Binder edits at a helical surface of PatD

The surface covered by the binder is a largely helical patch of the heterocyst frequency control protein PatD from Cyanophyceae, where nonpolar side chains lie among glutamines and charged residues. The binder is a 118-residue nanobody. All structures and effects described here are model-based predictions, and none has been tested experimentally.

Target sequence: MVLPFTHRQNLQQFQQALTDLQHQTASSELNPAQLRESVQTLQALFQRQISPLLAEEGEAAIAPRVSSILTEIHKQLQLLAMDVTFLQVSRQSATGQQRLTQMRDRIATILRYCEPLLSAE

Starting binder sequence: EVQLVESGGGLVQPGGSLRLSCAASGYTSGIDLMGWYRQAPGKGREFVAAIFKDGEALYADSVKGRFTISRDNSKNTVYLQMNSLRAEDTAVYYCAAYEGFGFDADYWGQGTQVTVSS

The predicted pose of the binder on its target:
Amino acid sequence: MVLPFTHRQNLQQFQQALTDLQHQTASSELNPAQLRESVQTLQALFQRQISPLLAEEGEAAIAPRVSSILTEIHKQLQLLAMDVTFLQVSRQSATGQQRLTQMRDRIATILRYCEPLLSAE
Amino acid sequence: EVQLVESGGGLVQPGGSLRLSCAASGYTSGIDLMGWYRQAPGKGREFVAAIFKDGEALYADSVKGRFTISRDNSKNTVYLQMNSLRAEDTAVYYCAAYEGFGFDADYWGQGTQVTVSS
């Protein structure tokens, strides 16, 4: 699964933003408003630099497997936004921990979706 | 631009069933995720269920196993089948739709009342 150099650079930037978000969710000083801003940045990065790949046609069209992976990442980013919203309204510690765990699992899943797209060969 | 119209609410006894419908009209081409929220008296709005165009669905923990969301893409309509209803399910149910990425739904219906009472 091979993407042009520029596309891989954009995906690496996206992957780094995901990793930064992952570390943020592990912090004992988690700030829901800051978390929301980080997810918004991640979404904007995907929308600006990665989503256009799904619209390419003809010889520039990406492989169907790559397109499928990017579509799944898009859906997971929408669900991640919802996770943040649910965390912000859940103040009980047990419920909040469950939602935070679900959010961490989602970030890890998105990172796993990125792996085959960044493989050189 | 997008209009959402709910139907199917009503009064039902505990253990009963209801099926809600939400029809979307207008410029719906950018709507991938649609679903349901509910609001009980004196409480905040609570997520219930949502479904993508490809049929992948998600549910709040409080309704898993009892509610099923589905959609008919040819009619731009989503359905919420509610089984094993409980008094705590009493609420106004709102259809919601997301245009692109969003923390909050972009479009809302006017709501349909569901009352679970003996």
């Amino acid at each position: 699964m091979v993407l042009p150099f520029t596309h891989r650079q954009n995906l690496q930037q996206f992957q780094q933003a995901l990793t930064d978000l992952q570390h943020q969710t592990a912090s004992s000083e988690l700030n829901p408003a800051q978390l929301r801003e980080s997810v918004q940045t991640l979404q904007a990065l995907f929308q600006r630099q990665i989503s256009p790949l799904l619209a390419e046609e003809g010889e520039a069209a990406i492989a169907p497997r790559v397109s499928s992976i990017l579509t799944e990442i898009h859906k997971q980013l929408q669900l991640l936004a919802m996770d943040v919203t649910f965390l912000q309204v859940s103040r009980q510690s047990a419920t909040g921990q469950q939602r935070l765990t679900q959010m961490r699992d989602r970030i890890a899943t998105i990172l796993r979706y990125c792996e085959p797209l960044l493989s050189a060969e | 631009e997008v209009q959402l119209v709910e139907s199917g609410g009503g009064l039902v006894q505990p253990g009963g069933s209801l099926r809600l419908s939400c029809a979307a009209s207008g410029y719906t081409s950018g709507i991938d995720l649609m679903g349901w929220y509910r609001q009980a008296p004196g409480k905040g709005r609570e997520f219930v269920a949502a479904i993508f165009k490809d049929g992948e669905a998600l549910y709040a923990d409080s309704v898993k196993g009892r509610f099923t969301i589905s959609r008919d893409n040819s009619k731009n309509t989503v359905y919420l089948q509610m089984n094993s209803l409980r008094a705590e399910d009493t609420a106004v149910y709102y259809c919601a739709a997301y245009e692109g990425f969003g923390f909050d739904a972009d479009y809302w219906g006017q709501g349909t009342q569901v009352t679970v009472s003996s």

Numbering is sequential along each chain and follows no antibody scheme. Every edit is to the binder, and each design is compared with the parent sequence, meaning the best one so far.

Design 1. With F52Q, the binder is predicted to bind the target less readily. In CDR2, Phe52 rests against target Lys75, Gln78 and Leu79. Glutamine forms hydrogen bonds to Gln78 and the Lys75 backbone, but no longer packs against Gln78, and two CDR3 backbone hydrogen bonds disappear while another forms. The new polar contacts apparently cannot replace the broad aromatic face. The parent sequence is retained.

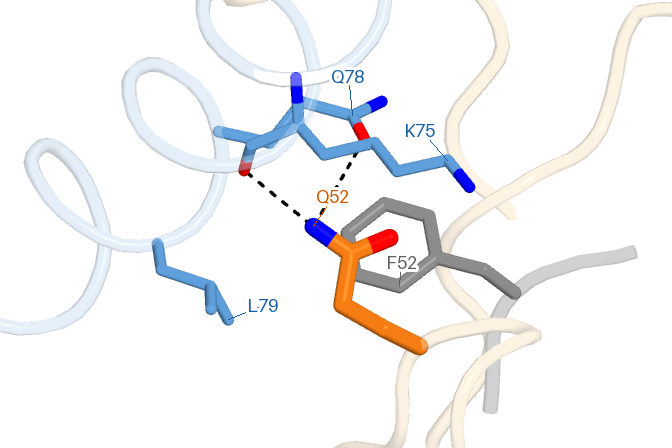
F52Q beside target Lys75, Gln78 and Leu79, with the old side chain gray, the new one orange and target residues blue. In every panel, a dashed line is a polar contact in that particular model; the text goes by what most predictions agree on, which may be fewer bonds.

Design 2. After Y98F+G102N, the predicted affinity is lower. Both edits lie in CDR3. Phe98 only grazes target Gln78, against which the tyrosine packed, and Asn102 bonds to target Gln47 in place of the glycine's backbone bond to Gln78. The pose shifts, drawing binder Phe101 away from target Gln43, Gln47 and Leu77. Neither edit can be blamed individually, and both are dropped.

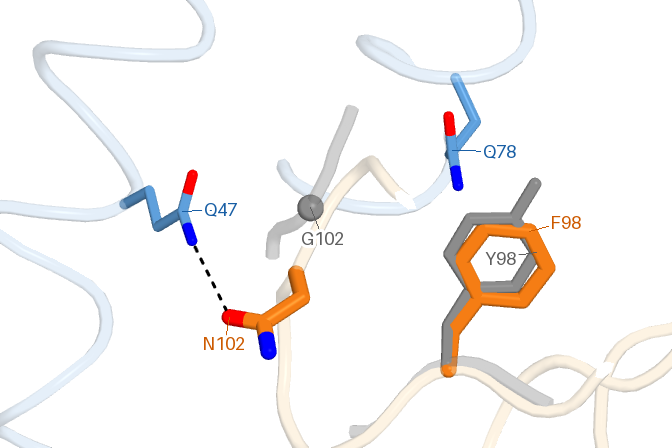
Y98F+G102N near target Gln47 and Gln78, with the old binder laid onto the new pose.

Design 3. Y98T+F103L, compared with the parent sequence, produces much looser predicted binding. Phe103 in CDR3 ordinarily lies against target Arg36, Val39, Gln40, Ala81 and Val84, while Tyr98 covers target Gln78. Shrinking both rings plausibly removes too much packing, although no reliable pose emerges to show this. The pair is discarded.

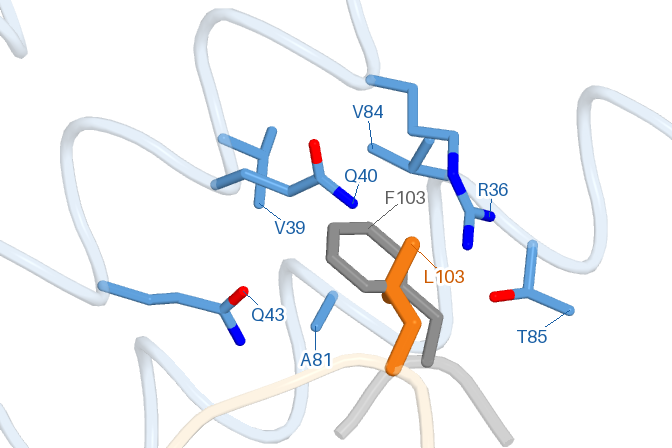
F103L with target Arg36, Val39, Gln40, Ala81 and Val84.

Design 4. Following L33I+Y98R, the binder is expected to bind far more weakly. Leu33 in CDR1 and Tyr98 both lie against target Gln78. The edits bring a branch near the backbone and a positive charge to this shared contact, and either might disturb it. The complex cannot be modelled with confidence, and the parent sequence stands.

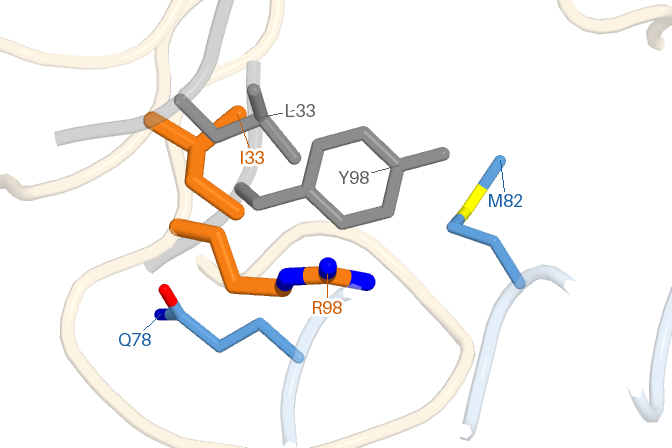
L33I+Y98R beside target Gln78 and Met82.

Design 5. The D54E+Y98W variant is predicted to bind more weakly. Asp54 in CDR2 forms a salt bridge with target Lys75, whereas the longer glutamate finds no stable partner despite its identical charge. Trp98 packs against target Met82 instead of Gln78. Binder Phe101 also loses Gln78, and Phe103 its backbone bond to target Thr85. Either edit could be responsible, and neither is kept.

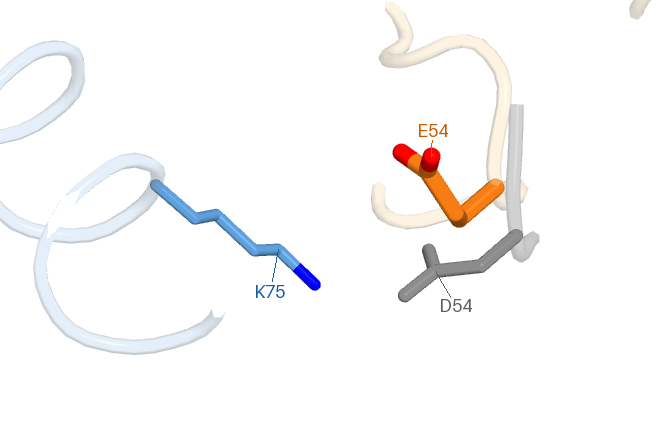
D54E beside target Lys75.

Design 6. With F101Y, the binder is predicted to bind much less readily. Phe101 in CDR3 sits among target Gln43, Phe46, Gln47, His74, Leu77 and Gln78. Tyrosine adds only a hydroxyl, yet no dependable pose results. This suggests that the site lacks either room or a hydrogen-bonding partner for a polar tip. The edit is dropped.

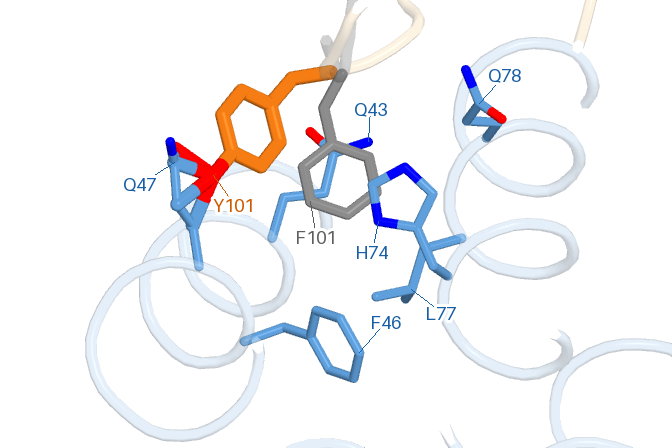
F101Y among target Gln43, Phe46, Gln47, His74, Leu77 and Gln78.

Design 7. After F103Q, the computed affinity is far lower, and the binder has no well-defined placement. A flexible, polar amide is presumably a poor substitute for the ring that covers target Val39, Ala81 and Val84. Phenylalanine is retained.

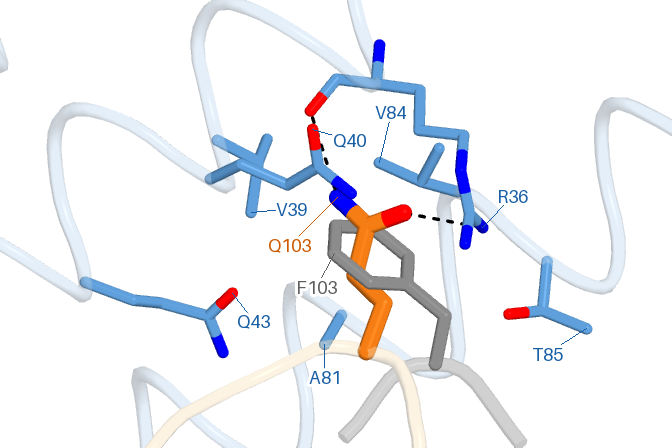
F103Q near target Val39, Ala81, Val84 and Thr85.

Design 8. G100D+F101L produces tighter predicted binding than the parent sequence. Gly100 in CDR3 merely brushes target Gln78, whereas Asp100 accepts hydrogen bonds from target Gln47 and His74. Leu101 reaches the same target residues as the phenylalanine, so this site evidently does not require an aromatic ring. The backbone bond from binder Phe103 to target Thr85 is lost. The gain belongs to the pair, which becomes part of the new parent sequence.

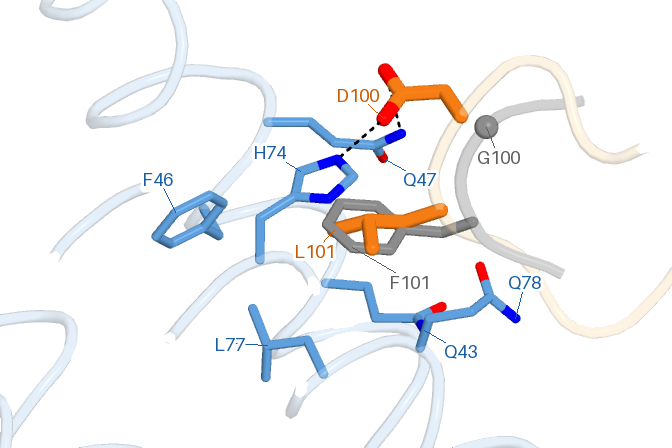
G100D+F101L among target Gln43, Phe46, Gln47, His74, Leu77 and Gln78.

Design 9. Following D100G+A105P, the binder is expected to bind about as strongly as before. Restoring glycine removes the hydrogen bonds to target Gln47 and His74, and CDR3 position 105 makes no lasting contact as alanine or proline. Leu101 may therefore account for much of the preceding gain, unless the proline offsets a real loss here. The parent sequence is unchanged.

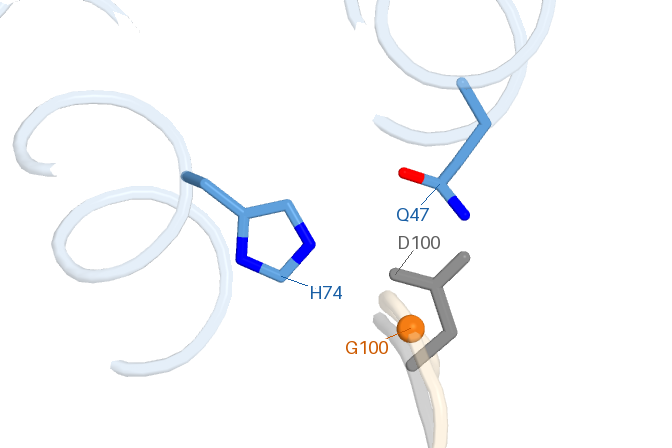
D100G beside target Gln47 and His74.

Design 10. The F52N+L101Y variant is predicted to bind far more weakly, with no trustworthy pose. Asparagine replaces the ring lying on target Lys75, Gln78 and Leu79, and tyrosine returns to the site bordered by target Phe46 and Leu77. Both changes make a packing residue more polar, echoing designs 1 and 6. Neither is carried forward.

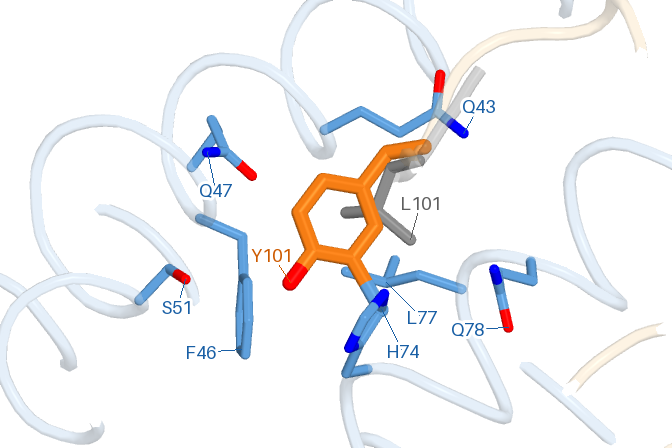
L101Y near target Phe46, Ser51, His74 and Leu77.

Design 11. With Y59Q+F103V, the binder is predicted to bind much less readily. CDR2 position 59 only skims target Phe86 and Arg99 with either side chain. Val103 still touches target Arg36, Gln40 and Ala81, but falls short of Val39 and Val84. That lost nonpolar packing is the likelier cause, and a new salt bridge from binder Asp104 to Arg36 does not make up for it. Both edits are dropped.

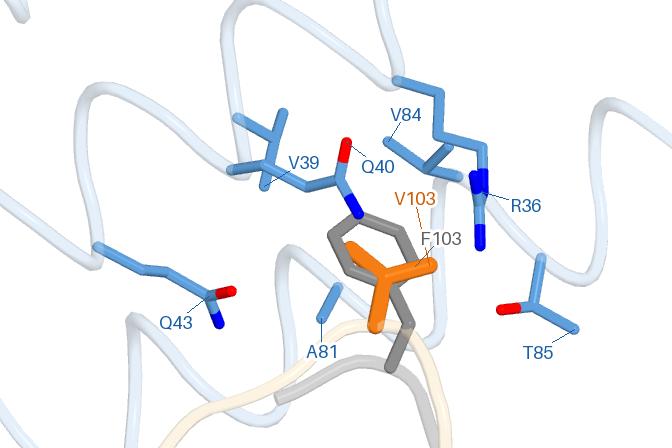
F103V with target Arg36, Val39, Gln40, Ala81 and Val84.

Design 12. After L58I+A105P, the predicted affinity is higher. In CDR2, Ile58 keeps the leucine's packing on target Leu79 and Phe86 but loses Met82, while binder Asp104 gains a salt bridge to target Arg36. Pro105 stays clear of the target, though it may stiffen CDR3. The contacts do not clearly explain the gain or divide it between the edits. Both enter the parent sequence.

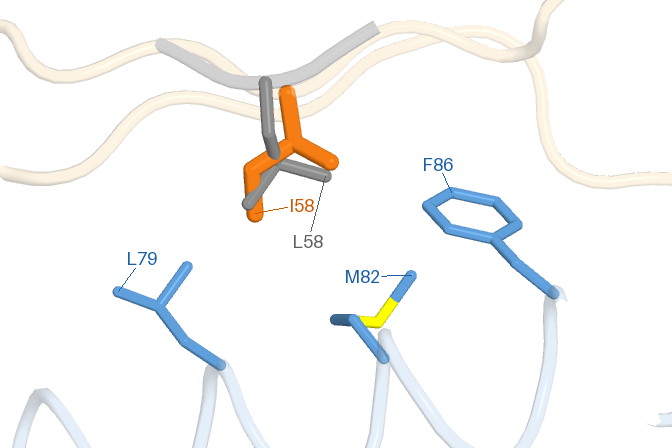
L58I beside target Leu79, Met82 and Phe86.

Design 13. G102S produces tighter predicted binding than the parent sequence. Serine preserves the backbone hydrogen bond to target Gln78, so its benefit may be indirect, with a small side chain restraining the loop without crowding it. Elsewhere, binder Leu33 gains packing on target Met82 and Asp54 on target Lys75, while salt bridges to target Arg36 and Arg99 lapse. The edit is carried forward.

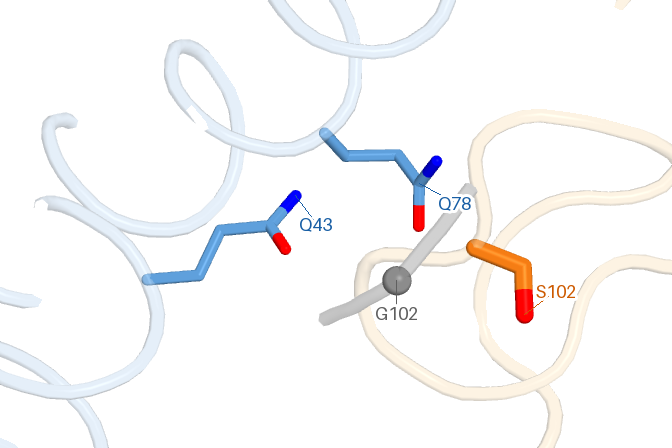
G102S near target Gln43 and Gln78.

Design 14. Following F103R+D104E, the binder is expected to bind far more weakly, and its pose is uncertain. Asp104 hardly contacts target Arg36 and Thr85, whereas Phe103 packs extensively. Arginine would put a positive charge on a partly nonpolar patch beside Arg36, making it the more probable, though unisolated, cause. The parent sequence is retained.

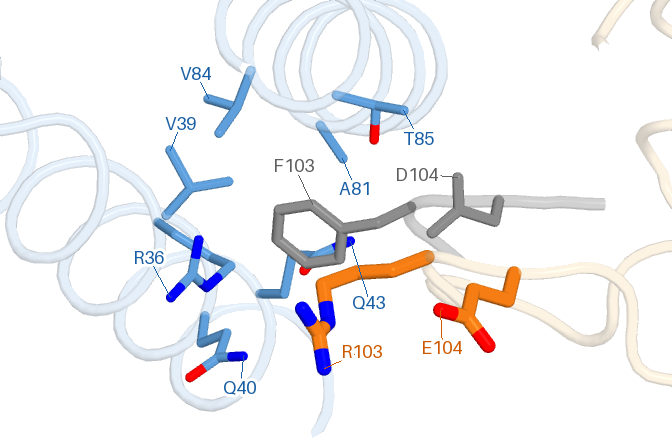
F103R+D104E near target Arg36, Val39, Val84 and Thr85.

Design 15. The D100G+L101I variant is predicted to bind more weakly. Glycine again forfeits the bonds to target Gln47 and His74. Ile101 keeps target Gln43, His74 and Leu77, but loses the leucine's packing on Gln47 and Gln78 and its backbone bond to Gln78. Branching close to the backbone may fit this site less well, although the glycine could also contribute. Neither edit is kept.

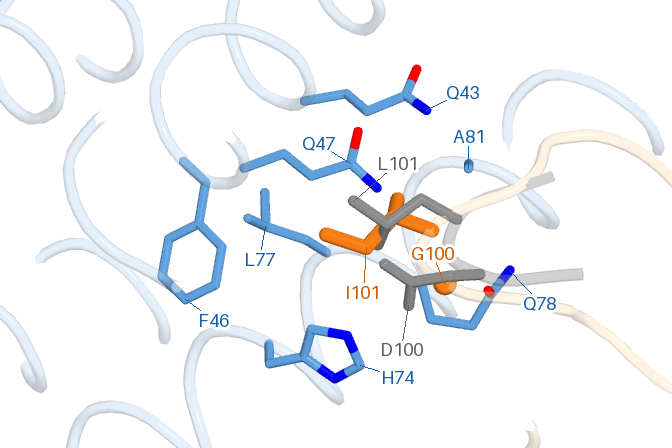
D100G+L101I among target Gln43, Gln47, His74, Leu77 and Gln78.

Design 16. With L33M+S102L, the binder is predicted to bind much less readily. Met33 touches target Gln78 and Met82 just as leucine does, and Leu102 retains the backbone bond to Gln78. Binder Asp54 stops packing on target Lys75, but the contacts scarcely explain so large a loss. Bulk at position 102 is one possibility, consistent with design 2. The pair is discarded.

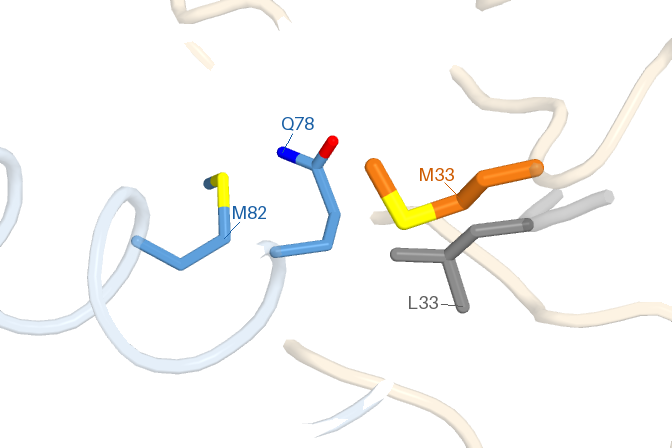
L33M beside target Gln78 and Met82.

Design 17. After D32N+D100G, the computed affinity is far lower. Asp32 in CDR1 lies at the edge of target Lys75, and neutral asparagine makes no stable contact. Gly100 gives up the bonds to target Gln47 and His74, while binder Leu33 and Asp54 lose packing on target Met82 and Lys75, respectively. Since D100G is tolerated in design 9, weaker attraction to Lys75 may matter, although the parent sequence has changed since then. Both aspartates stay.

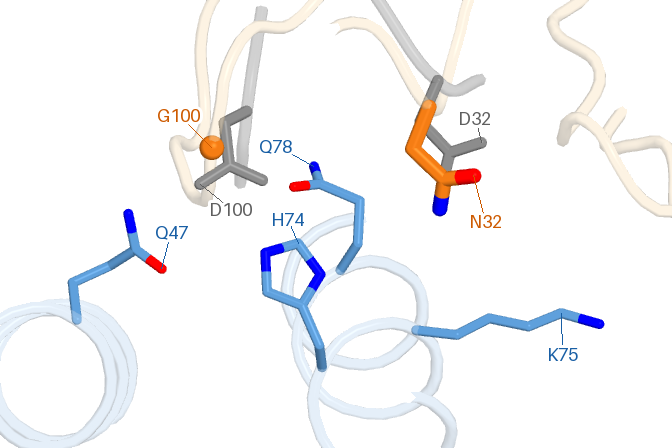
D32N+D100G near target Gln47, His74, Lys75 and Gln78.

Design 18. F52L+S102G produces much looser predicted binding than the parent sequence. Leu52 keeps target Lys75 and Leu79 but misses Gln78, and the backbone of Gly102 bonds to target Gln43 instead of Gln78. Binder Glu56 also trades its salt bridge with target Lys75 for one with Arg106. Undoing the serine probably costs something, and the smaller side chain at position 52 may add to the loss. Neither edit is kept.

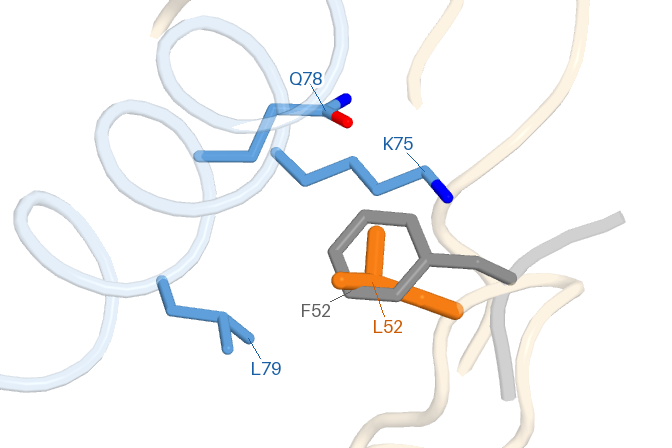
F52L beside target Lys75, Gln78 and Leu79.

The best sequence overall is design 13, carrying L58I+G100D+F101L+G102S+A105P. It is predicted to bind far more strongly than the starting binder, with a confidently modelled interface.

Final binder sequence: EVQLVESGGGLVQPGGSLRLSCAASGYTSGIDLMGWYRQAPGKGREFVAAIFKDGEAIYADSVKGRFTISRDNSKNTVYLQMNSLRAEDTAVYYCAAYEDLSFDPDYWGQGTQVTVSS

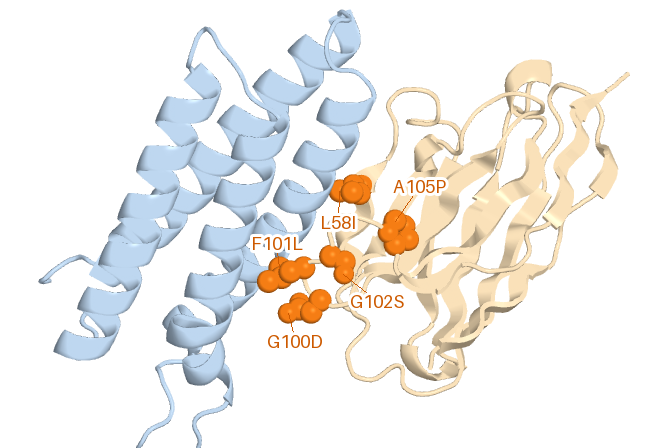
The final complex, with the target pale blue, the binder pale orange and side chains that differ from the start as orange spheres.

The predictions favor a binder that packs two CDR3 side chains against the target's helices. Position 103 is best served by phenylalanine, spanning target Val39, Ala81 and Val84, and every design with a smaller, polar or charged residue there fares much worse. Position 101, beside target His74 and Leu77, suits leucine and accepts phenylalanine, but disfavors tyrosine and possibly isoleucine. Between them, a small serine at 102 is preferred, with its backbone bonded to target Gln78. Asp100 supplies hydrogen bonds to target Gln47 and His74, although its separate value is unresolved.

Around this core, the predictions favor keeping binder Phe52, Leu33 and Tyr98 against target Gln78, and nonpolar Ile58 and framework Phe47 over the stretch formed by target Leu79, Met82 and Phe86. Acidic binder residues at 54 and 56, and perhaps 32, complement target Lys75. The changes to avoid are polar replacements for packing residues and, more tentatively, larger side chains at 102, since extra hydrogen bonds or salt bridges do not compensate for lost packing in these designs.